The target is RNA-binding S4, from Bacteroidota; the sequence may be one domain of it.

Target sequence: MLEFELTEDYIELIKLLKVLQIAENGAMAKTLVENGEVVRNGEPESRKRAKIRKGEVIKVLGQTIKVI

Starting antibody Fv, VH and VL: VH: EVQLVESGPALVKPTQTLTLTCSFSGFSLSTSGMGVSWIRQPPGKALEWLALISVNSGDEYITYSSSLKTRLTISKDTSKSQVVLTMTNMDPVDTATYYCAREGTGSGRPIIGFDLWGRGTLVTVSS VL: QPVLTQPPSASGTPGQRVTISCSGSSSNIGLTFVSWYQQVPGTAPKLLIYGKNKRPSGVPDRFSGSKSATSASLAISGLQSEDEADYYCAAPDLSGKIYRVFGGGTKLTVL

Computed backbone of the complex, before any changes:
């Protein structure tokens, strides 16, 4: 499980995936989201710029991200 | 010691269902963010990926080869450190060495790569 | 058939640098990471390269990987007789669910 420490109010989903190097680049991050491969708090998230906040759980590419 | 070992029948008749078990030790699917895949290789031919199962915090992530998905089922038994592949309607063209392989983490970010492989088990499909 | 295209064979002499190509598409190599495997005949494949040119422990630094557009390359510098093996590329493919796709393999001969 990966932990991401959020120092602001939120982080956009595609930025989160890039910062953690889960996605090689922005195009990969967008494709993962558009294809329904990103699960946010147990549900598929299709919004590429979804605002992710503390306490949220993101699952993608067999990884779990806990935002803390 | 970290390892994976494939087991199952060496000979299967056409139309039968193949069940293969991957027994692993030295790691856990639930604690390391790792997955297990099945990959096969017909004699003298290329590697072909079949399926992946990954488990994180109790949730399963399962993906199948698009061309074979209607014939494949992958599951886990965490208490036995096992992953099971079932493949229906076997045909002589399915004769291959079947490997299970770990897709693991090498750093603080995900690895998309098979960093540990079993020795493989040859399955022959013949009448 | 293999989704990624590799030359069926490659060759070199000891001490030389050899490259093995891997051609994919915008749904796999164009978007994702590439990994490389060495398979000595009669044995299971072994991971050589993953992610952005990373090597597992025990893999010499004379093995390196790169990619550009929809293609990837494995380079082996300082070629040794023990490098004679089959080499496979692999990548996630995002044309639907996340798949893993392999190349057809390259038989490397050390002359």
């Amino acid at each position: 499980m990966l932990e991401f420490e959020l120092t602001e109010d939120y982080i956009e989903l595609i930025k989160l995936l890039k910062v953690l190097q889960i996605a090689e680049n922005g195009a990969m991050a967008k494709t993962l989201v558009e294809n329904g491969e990103v699960v946010r708090n147990g549900e598929p998230e299709s919004r590429k710029r979804a605002k992710i906040r503390k306490g949220e759980v993101i699952k993608v590419l067999g990884q779990t991200i806990k935002v803390i | 010691e970290v390892q994976l070992v494939e087991s199952g029948p060496a000979l299967v008749k056409p139309t039968q269902t193949l069940t293969l078990t991957c027994s692993f030790s030295g790691f856990s699917l639930s604690t390391s963010g790792m997955g297990v895949s099945w990959i096969r290789q017909p004699p003298g031919k290329a590697l072909e990926w079949l399926a992946l199962i990954s488990v994180n915090s109790g949730d399963e992530y399962i993906t199948y080869s698009s061309s074979l998905k209607t014939r494949l089922t992958i599951s886990k038994d965490t208490s036995k450190s096992q992953v099971v592949l079932t493949m229906t309607n076997m045909d002589p063209v399915d004769t291959a060495t079947y490997y299970c392989a770990r897709e693991g983490t090498g750093s603080g970010r995900p690895i998309i790569g098979f960093d540990l492989w079993g020795r493989g088990t040859l399955v022959t499909v013949s009448s | 058939q293999p989704v990624l295209t590799q030359p069926p064979s490659a060759s070199g002499t000891p001490g030389q640098r050899v490259t093995i190509s891997c051609s994919g598409s915008s749904s796999n190599i164009g978007l994702t990471f590439v990994s490389w495997y060495q398979q000595v005949p009669g044995t299971a494949p072994k991971l050589l390269i993953y992610g952005k040119n990373k090597r597992p422990s025990g893999v010499p630094d004379r093995f390196s990987g790169s990619k550009s557009a929809t293609s990837a390359s494995l380079a082996i510098s300082g070629l040794q007789s023990e490098d004679e093996a089959d080499y496979y590329c692999a990548a996630p493919d995002l044309s639907g669910k996340i798949y893993r796709v392999f190349g057809g393999g390259t038989k490397l001969t050390v002359l």

Every gain, loss and neutral effect described here, like every structure, is a computational estimate and not a measurement.

## Trial 1: VL position 94

The first mutant carries tyrosine in place of Leu94 in CDR-L3 of VL, counting residues sequentially along each chain. The mutation is computed to be unfavorable, and the starting design remains the running best. Neither version is placed confidently on the target, so no contact before or after the change can be trusted. Tyrosine is larger than leucine and adds an aromatic ring and a hydroxyl group, but the contacts cannot show which of these matters.

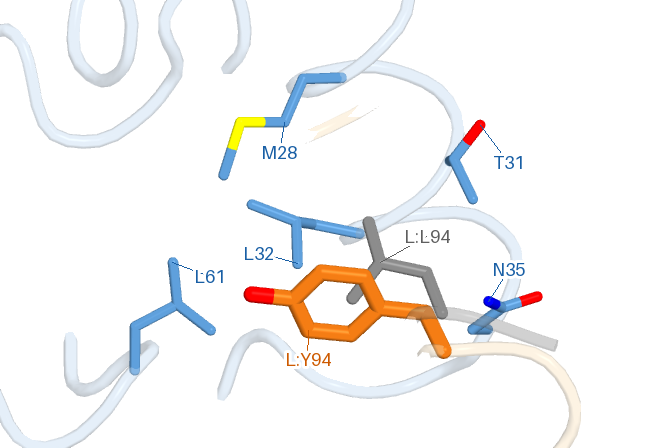
VL tyrosine in place of Leu94, with the old side chain gray, the new one orange and target residues Met28, Thr31, Leu32, Asn35 and Leu61 blue. Only one of the repeated predictions is pictured each time, with dashes for its possible hydrogen bonds; the text goes by what most predictions agree on, which may be fewer bonds.

## Trial 2: VL position 31

This mutant has phenylalanine in place of Leu31, in CDR-L1 of VL. It underperforms the running best in silico and is not carried forward. The exchange keeps the side chain hydrophobic while making it bulkier and aromatic. With no dependable pose for either version, the contacts leave the result unexplained.

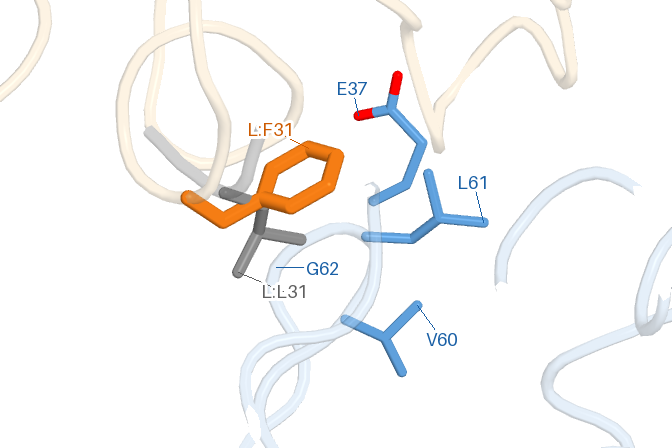
VL phenylalanine in place of Leu31, with the old binder laid onto the new pose and target residues Glu37, Val60, Leu61 and Gly62 drawn.

## Trial 3: VL position 94 again

Here asparagine stands in place of Leu94 in VL. Predicted affinity decreases, and leucine stays. Asparagine is close to leucine in size but polar, so this mutation tests character more than bulk. Again neither version has a trustworthy pose. Taken with Trial 1, the result shows that neither a larger aromatic residue nor a polar one improves on leucine here, though the contacts do not say why.

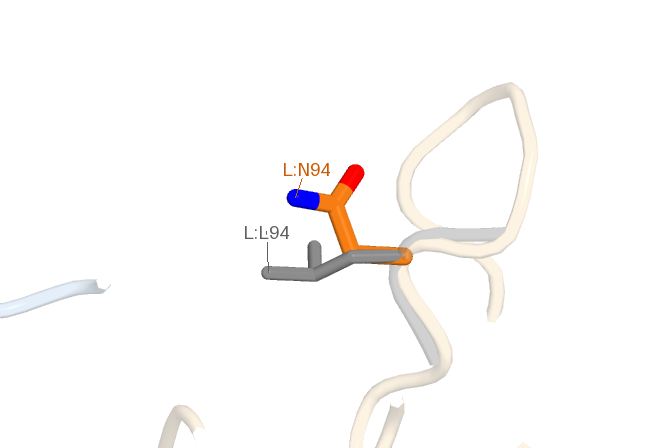
VL asparagine in place of Leu94, with the old binder laid onto the new pose and no target residue close enough to be drawn.

## Trial 4: VH positions 105 and 110

Two mutations enter CDR-H3 of VH together: aspartate in place of Thr105 and alanine in place of Pro110. The pair is expected to reduce affinity, and the running best is unchanged. One mutation introduces a negative charge, while the other replaces a rigid residue with a small, more flexible one. Because they are tested together and the pose is uncertain on both sides, the loss cannot be assigned to either.

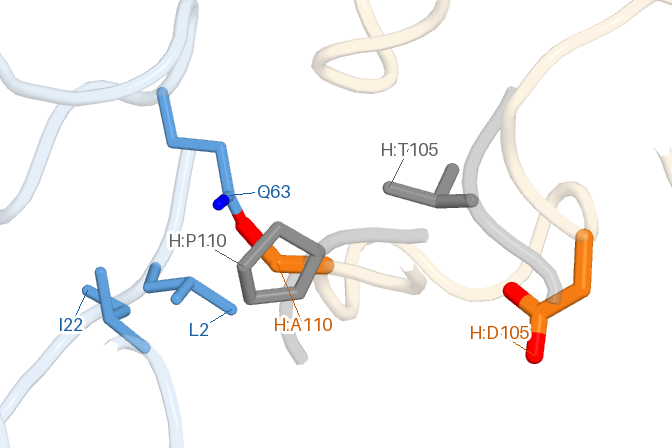
VH alanine in place of Pro110 and aspartate in place of Thr105, with target residues Leu2, Ile22 and Gln63 drawn.

## Trial 5: VH position 56 and VL position 96

This mutant combines tryptophan in place of Asn56, in CDR-H2 of VH, with tyrosine in place of Gly96, in CDR-L3 of VL. The combination is computed to be unfavorable and is dropped. Both mutations add a large aromatic side chain, one where there was a modest polar group and the other where there was no side chain at all. Neither design settles into a confident pose, so no contact accounts for the result, and the two effects remain tangled.

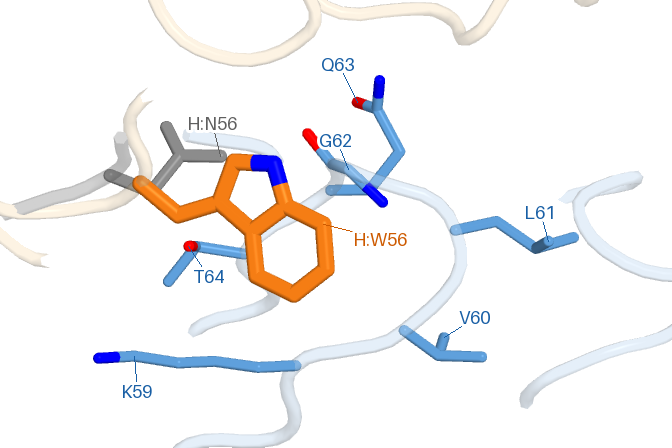
VH tryptophan in place of Asn56, with target residues Lys59, Val60, Leu61, Gly62, Gln63 and Thr64 drawn.

## Trial 6: VH position 58 and VL position 98

The next mutant has aspartate in place of Gly58, in CDR-H2 of VH, and proline in place of Ile98, in CDR-L3 of VL. It outperforms the starting design in silico and becomes the running best. A confident pose now appears, with VL Pro98 lying against target Glu37 and Leu61. VH Asp58 makes no lasting contact with the target at this stage. The visible new contact belongs to proline, but the mutations arrive together, so the credit stays shared.

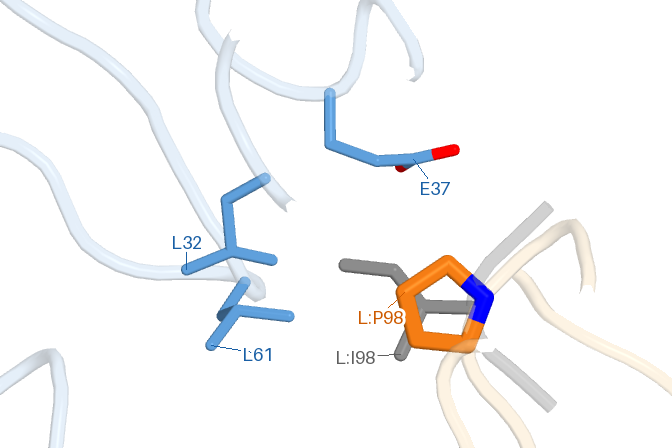
VL proline in place of Ile98, with target residues Leu32, Glu37 and Leu61 drawn.

## Trial 7: VL position 31, to glycine

Glycine now takes the place of Leu31 in VL. The mutation is computed to be unfavorable, and leucine is kept. In the running best, Leu31 sits against target Ala27 and Thr31; in the mutant, the confident pose is gone. A likely reason is that glycine has no side chain with which to replace leucine's hydrophobic contact.

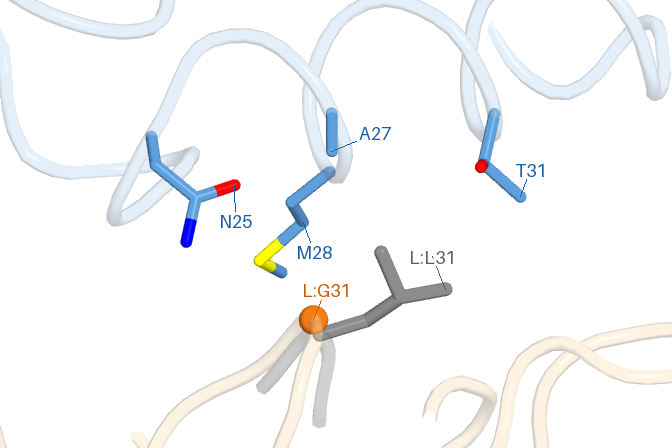
VL glycine in place of Leu31, with target residues Asn25, Ala27, Met28 and Thr31 drawn.

## Trial 8: VH position 109

This mutant places histidine where VH has Arg109, in CDR-H3. Predicted affinity is essentially unchanged, so the running best retains arginine. Arg109 has no stable contact with the target at this point, and His109 only grazes target Leu2. Elsewhere, VL Phe33 gains a contact with target Gln21 while VL Leu94 loses one with target Met28. This small exchange is consistent with a neutral result.

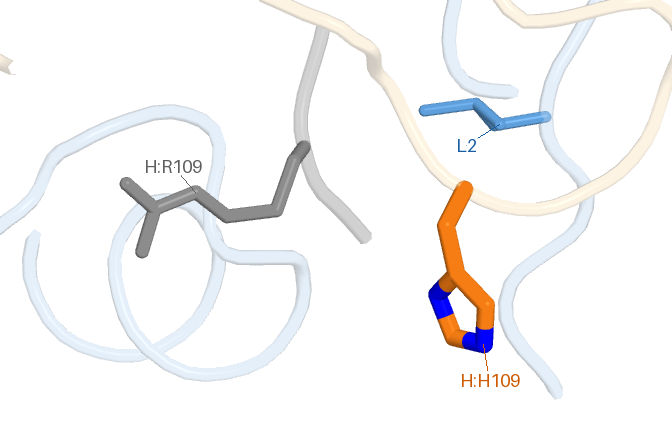
VH histidine in place of Arg109, with the old binder laid onto the new pose and target residue Leu2 drawn.

## Trial 9: VL position 98, to leucine

Leucine replaces Pro98 in VL, with nothing else altered. The mutant underperforms in silico, and proline stays. Pro98 rests against target Glu37 and Leu61, whereas the leucine version loses its confident pose. Both residues are hydrophobic, so greasiness alone does not explain the difference; proline's rigidity may help hold the loop in a suitable shape.

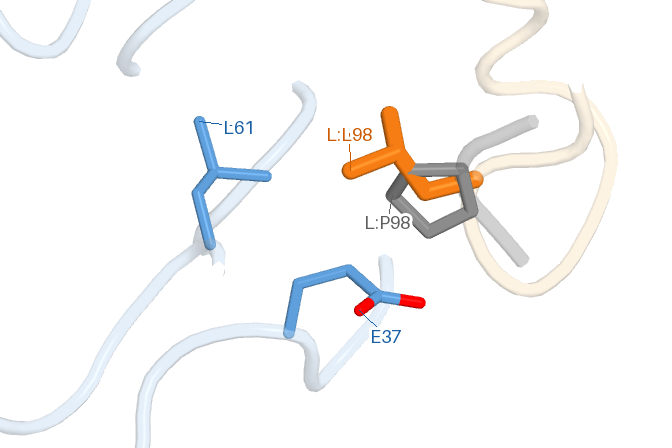
VL leucine in place of Pro98, with target residues Glu37 and Leu61 drawn.

## Trial 10: VH positions 33 and 105, VL position 92

Three mutations are combined: glutamate in place of Gly33 in CDR-H1 of VH, glutamine in place of Thr105 in CDR-H3 of VH, and leucine in place of Pro92 in CDR-L3 of VL. The mutant is expected to enhance affinity by a large margin and becomes the running best. Gly33 makes only slight contact with target Gly62 and Gln63. Glu33 instead hydrogen-bonds to the backbone of target Met1 and Thr64 and lies against Met1, Gln63 and Thr64. VL Leu92 gains a contact with target Leu61, while VH Gln105 gives up the faint touch that Thr105 has on Gln63. Glutamate's longer, polar side chain plausibly contributes, but no single mutation is isolated.

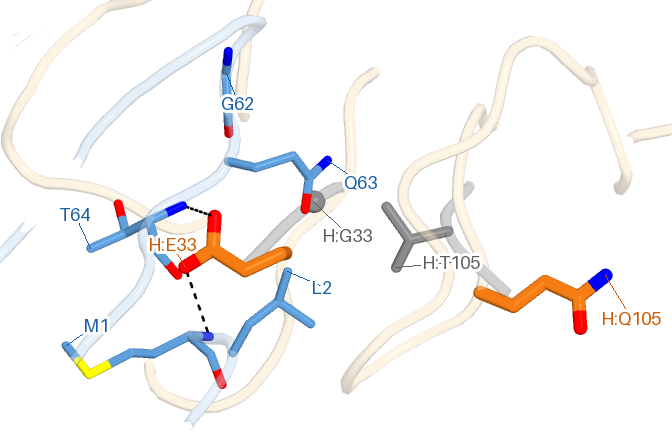
VH glutamate in place of Gly33 and glutamine in place of Thr105, with target residues Met1, Leu2, Gly62, Gln63 and Thr64 drawn.

## Trial 11: VH positions 31, 54 and 61

This mutant carries three VH mutations: serine in place of Thr31 in CDR-H1, and asparagine in place of Ser54 and proline in place of Tyr61, both in CDR-H2. Together they are computed to be unfavorable, and none is kept. Position 31 lacks a stable target contact in either form. Asn54 sits more firmly against target Gly62 than Ser54 does, and VH Glu33 gains a hydrogen bond to target Thr64. Pro61, however, loses the contacts that Tyr61 makes with target Leu61 and Gly62. Loss of that broad aromatic surface may outweigh the gains, though the combination does not prove it.

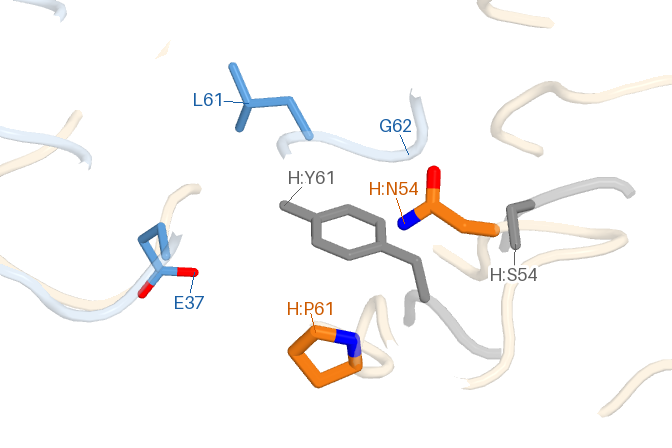
VH proline in place of Tyr61 and asparagine in place of Ser54, with target residues Glu37, Leu61 and Gly62 drawn.

## Trial 12: VH position 35

A single mutation puts leucine in place of Gly35, in CDR-H1 of VH. Predicted affinity increases, and the mutant becomes the running best. Gly35 has no stable target contact, while Leu35 lies against target Gly62, probably because it supplies a hydrophobic side chain where there was none. Nearby, VH Glu33 gains a hydrogen bond to target Thr64 but loses its bond to the backbone of Met1, and VH Gln105 comes to rest on target Leu2.

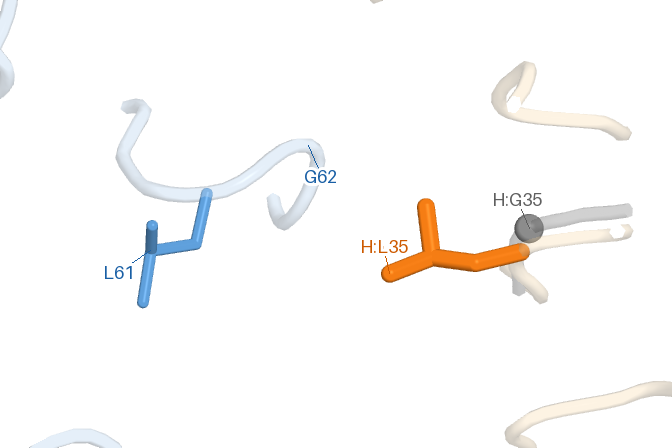
VH leucine in place of Gly35, with target residues Leu61 and Gly62 drawn.

## Trial 13: VH position 54

Asparagine in place of Ser54 in VH returns, this time alone. The mutation is computed to be favorable, and the mutant becomes the running best. Its local contacts offer little explanation, since serine and asparagine both touch target Gly62 only lightly. The one other change is that VL Leu94 regains its contact with target Met28. The cause of the improvement therefore remains open.

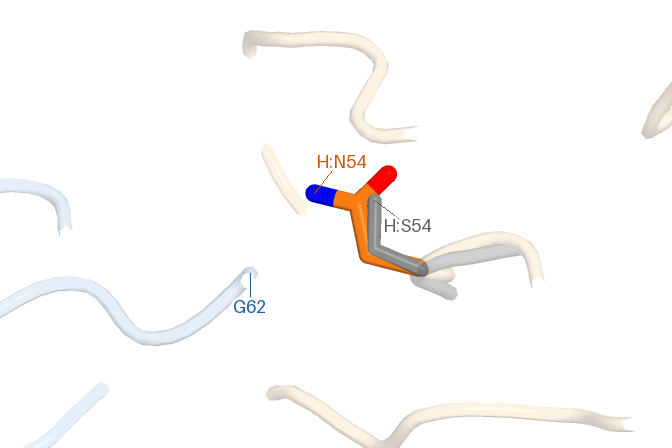
VH asparagine in place of Ser54, with target residue Gly62 drawn.

## Trial 14: VH positions 54 and 110, VL position 31

Three mutations come together: glutamate in place of Asn54 and valine in place of Pro110 in VH, and phenylalanine in place of Leu31 in VL. The mutant underperforms the running best by a wide margin in silico and is dropped. Glu54 forms a salt bridge with target Lys59, but VH Asp58 loses its own bridge to that same lysine, so one charge pairing appears to replace another. Val110 shifts from target Leu2 and Ile22 to Gln63, and Phe31 keeps Ala27 but loses Thr31. Some new contacts form elsewhere, including a hydrogen bond from VH Ser57 to Lys59, without rescuing the prediction. The share of each mutation is unknown.

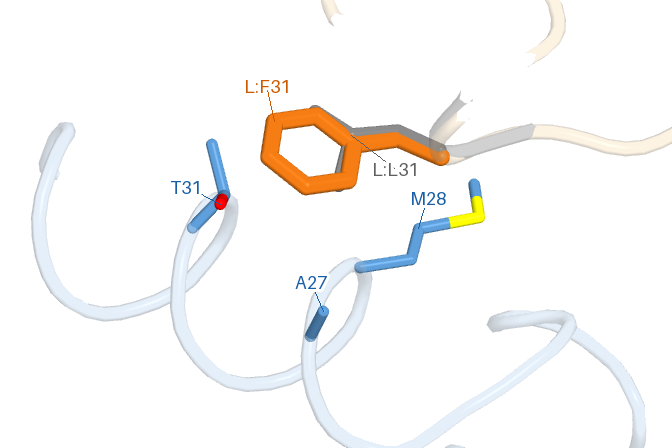
VL phenylalanine in place of Leu31, with target residues Ala27, Met28 and Thr31 drawn.

## Trial 15: VH position 59

Leucine takes the place of Asp59, in CDR-H2 of VH. The mutation is predicted to be neutral, and the running best keeps aspartate. Asp59 both touches target Lys59 and forms a salt bridge with it; Leu59 keeps the contact but cannot make the bridge. VH Asp58 also pairs with this lysine, which may be why losing one negative charge costs little. VH Asn54 also gains a hydrogen bond to the backbone of target Gly62.

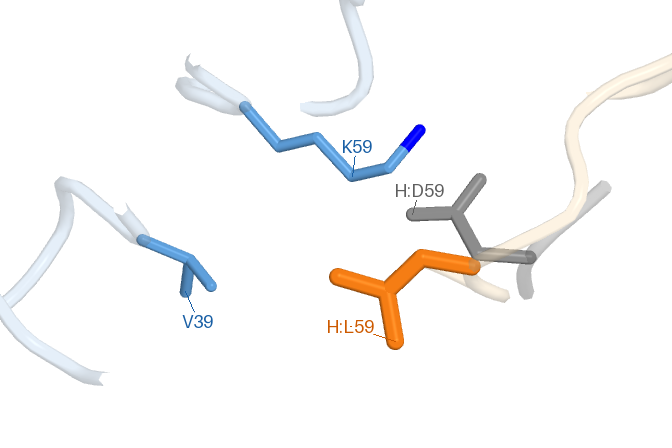
VH leucine in place of Asp59, with target residues Val39 and Lys59 drawn.

## Trial 16: VL positions 31, 93 and 98

This mutant has three VL mutations: phenylalanine in place of Leu31, leucine in place of Asp93 and leucine in place of Pro98. Together they are expected to reduce affinity greatly, and the running best stands. Phe31 trades target Ala27 for Met28 while keeping Thr31. Position 93 has no stable target contact in either form. Leu98 loses Glu37 and only brushes Leu32 and Leu61. VL Leu92 and Leu94 also lose hydrophobic contacts, which suggests a wider weakening of the light-chain interface, though no one mutation can be blamed.

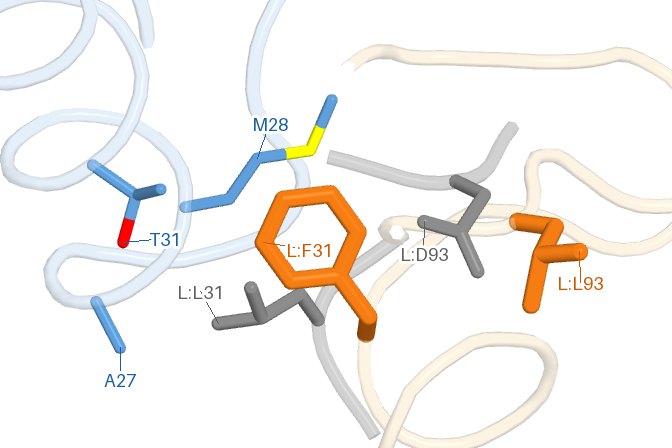
VL phenylalanine in place of Leu31 and leucine in place of Asp93, with target residues Ala27, Met28 and Thr31 drawn.

## The final design

The overall best is the Trial 13 mutant, computed to be far better than the starting design. It carries Glu33, Leu35, Asn54, Asp58 and Gln105 in VH, and Leu92 and Pro98 in VL.

Final antibody Fv, VH and VL: VH: EVQLVESGPALVKPTQTLTLTCSFSGFSLSTSEMLVSWIRQPPGKALEWLALINVNSDDEYITYSSSLKTRLTISKDTSKSQVVLTMTNMDPVDTATYYCAREGQGSGRPIIGFDLWGRGTLVTVSS VL: QPVLTQPPSASGTPGQRVTISCSGSSSNIGLTFVSWYQQVPGTAPKLLIYGKNKRPSGVPDRFSGSKSATSASLAISGLQSEDEADYYCAALDLSGKPYRVFGGGTKLTVL

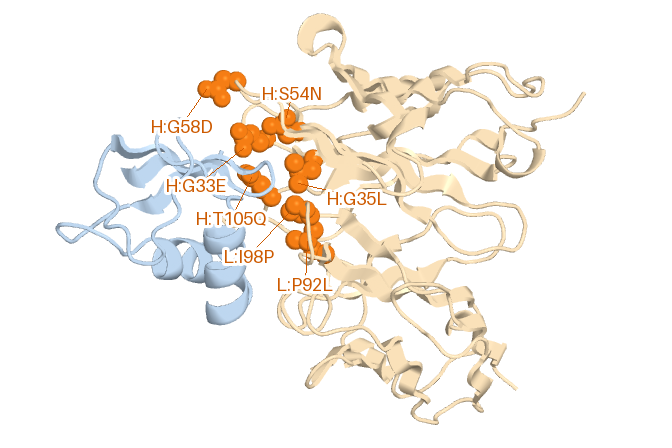
The whole final complex, with the target pale blue, the binder pale orange and the side chains that differ from the start shown as orange spheres.

## What this target favors

The predictions favor a hydrophobic light-chain surface. VL Leu31 meets target Ala27 and Thr31, and VL Leu94 meets Met28, Thr31 and Leu32. Glycine at 31 is unfavorable alone, as is phenylalanine in the starting design; tyrosine and asparagine at 94 also fail there. Proline suits VL position 98, beside Glu37 and Leu61, better than leucine does. VL Leu92 adds contact with Leu61, but its separate value is untested.

On the heavy chain, leucine at 35 and asparagine at 54 are each supported by a single-mutation test. Glutamate at 33 suits the polar contacts around target Thr64, though it arrives with other mutations. Negative charge at VH 58 and 59 complements target Lys59, but leucine at 59 is neutral, so both charges may not be needed. Tyr61 and Pro110 are best kept, with some doubt, because their replacements fail only in combinations. Advice for this target is thus to avoid removing the hydrophobic light-chain contacts, and not to assume that extra bulk or another negative charge will help.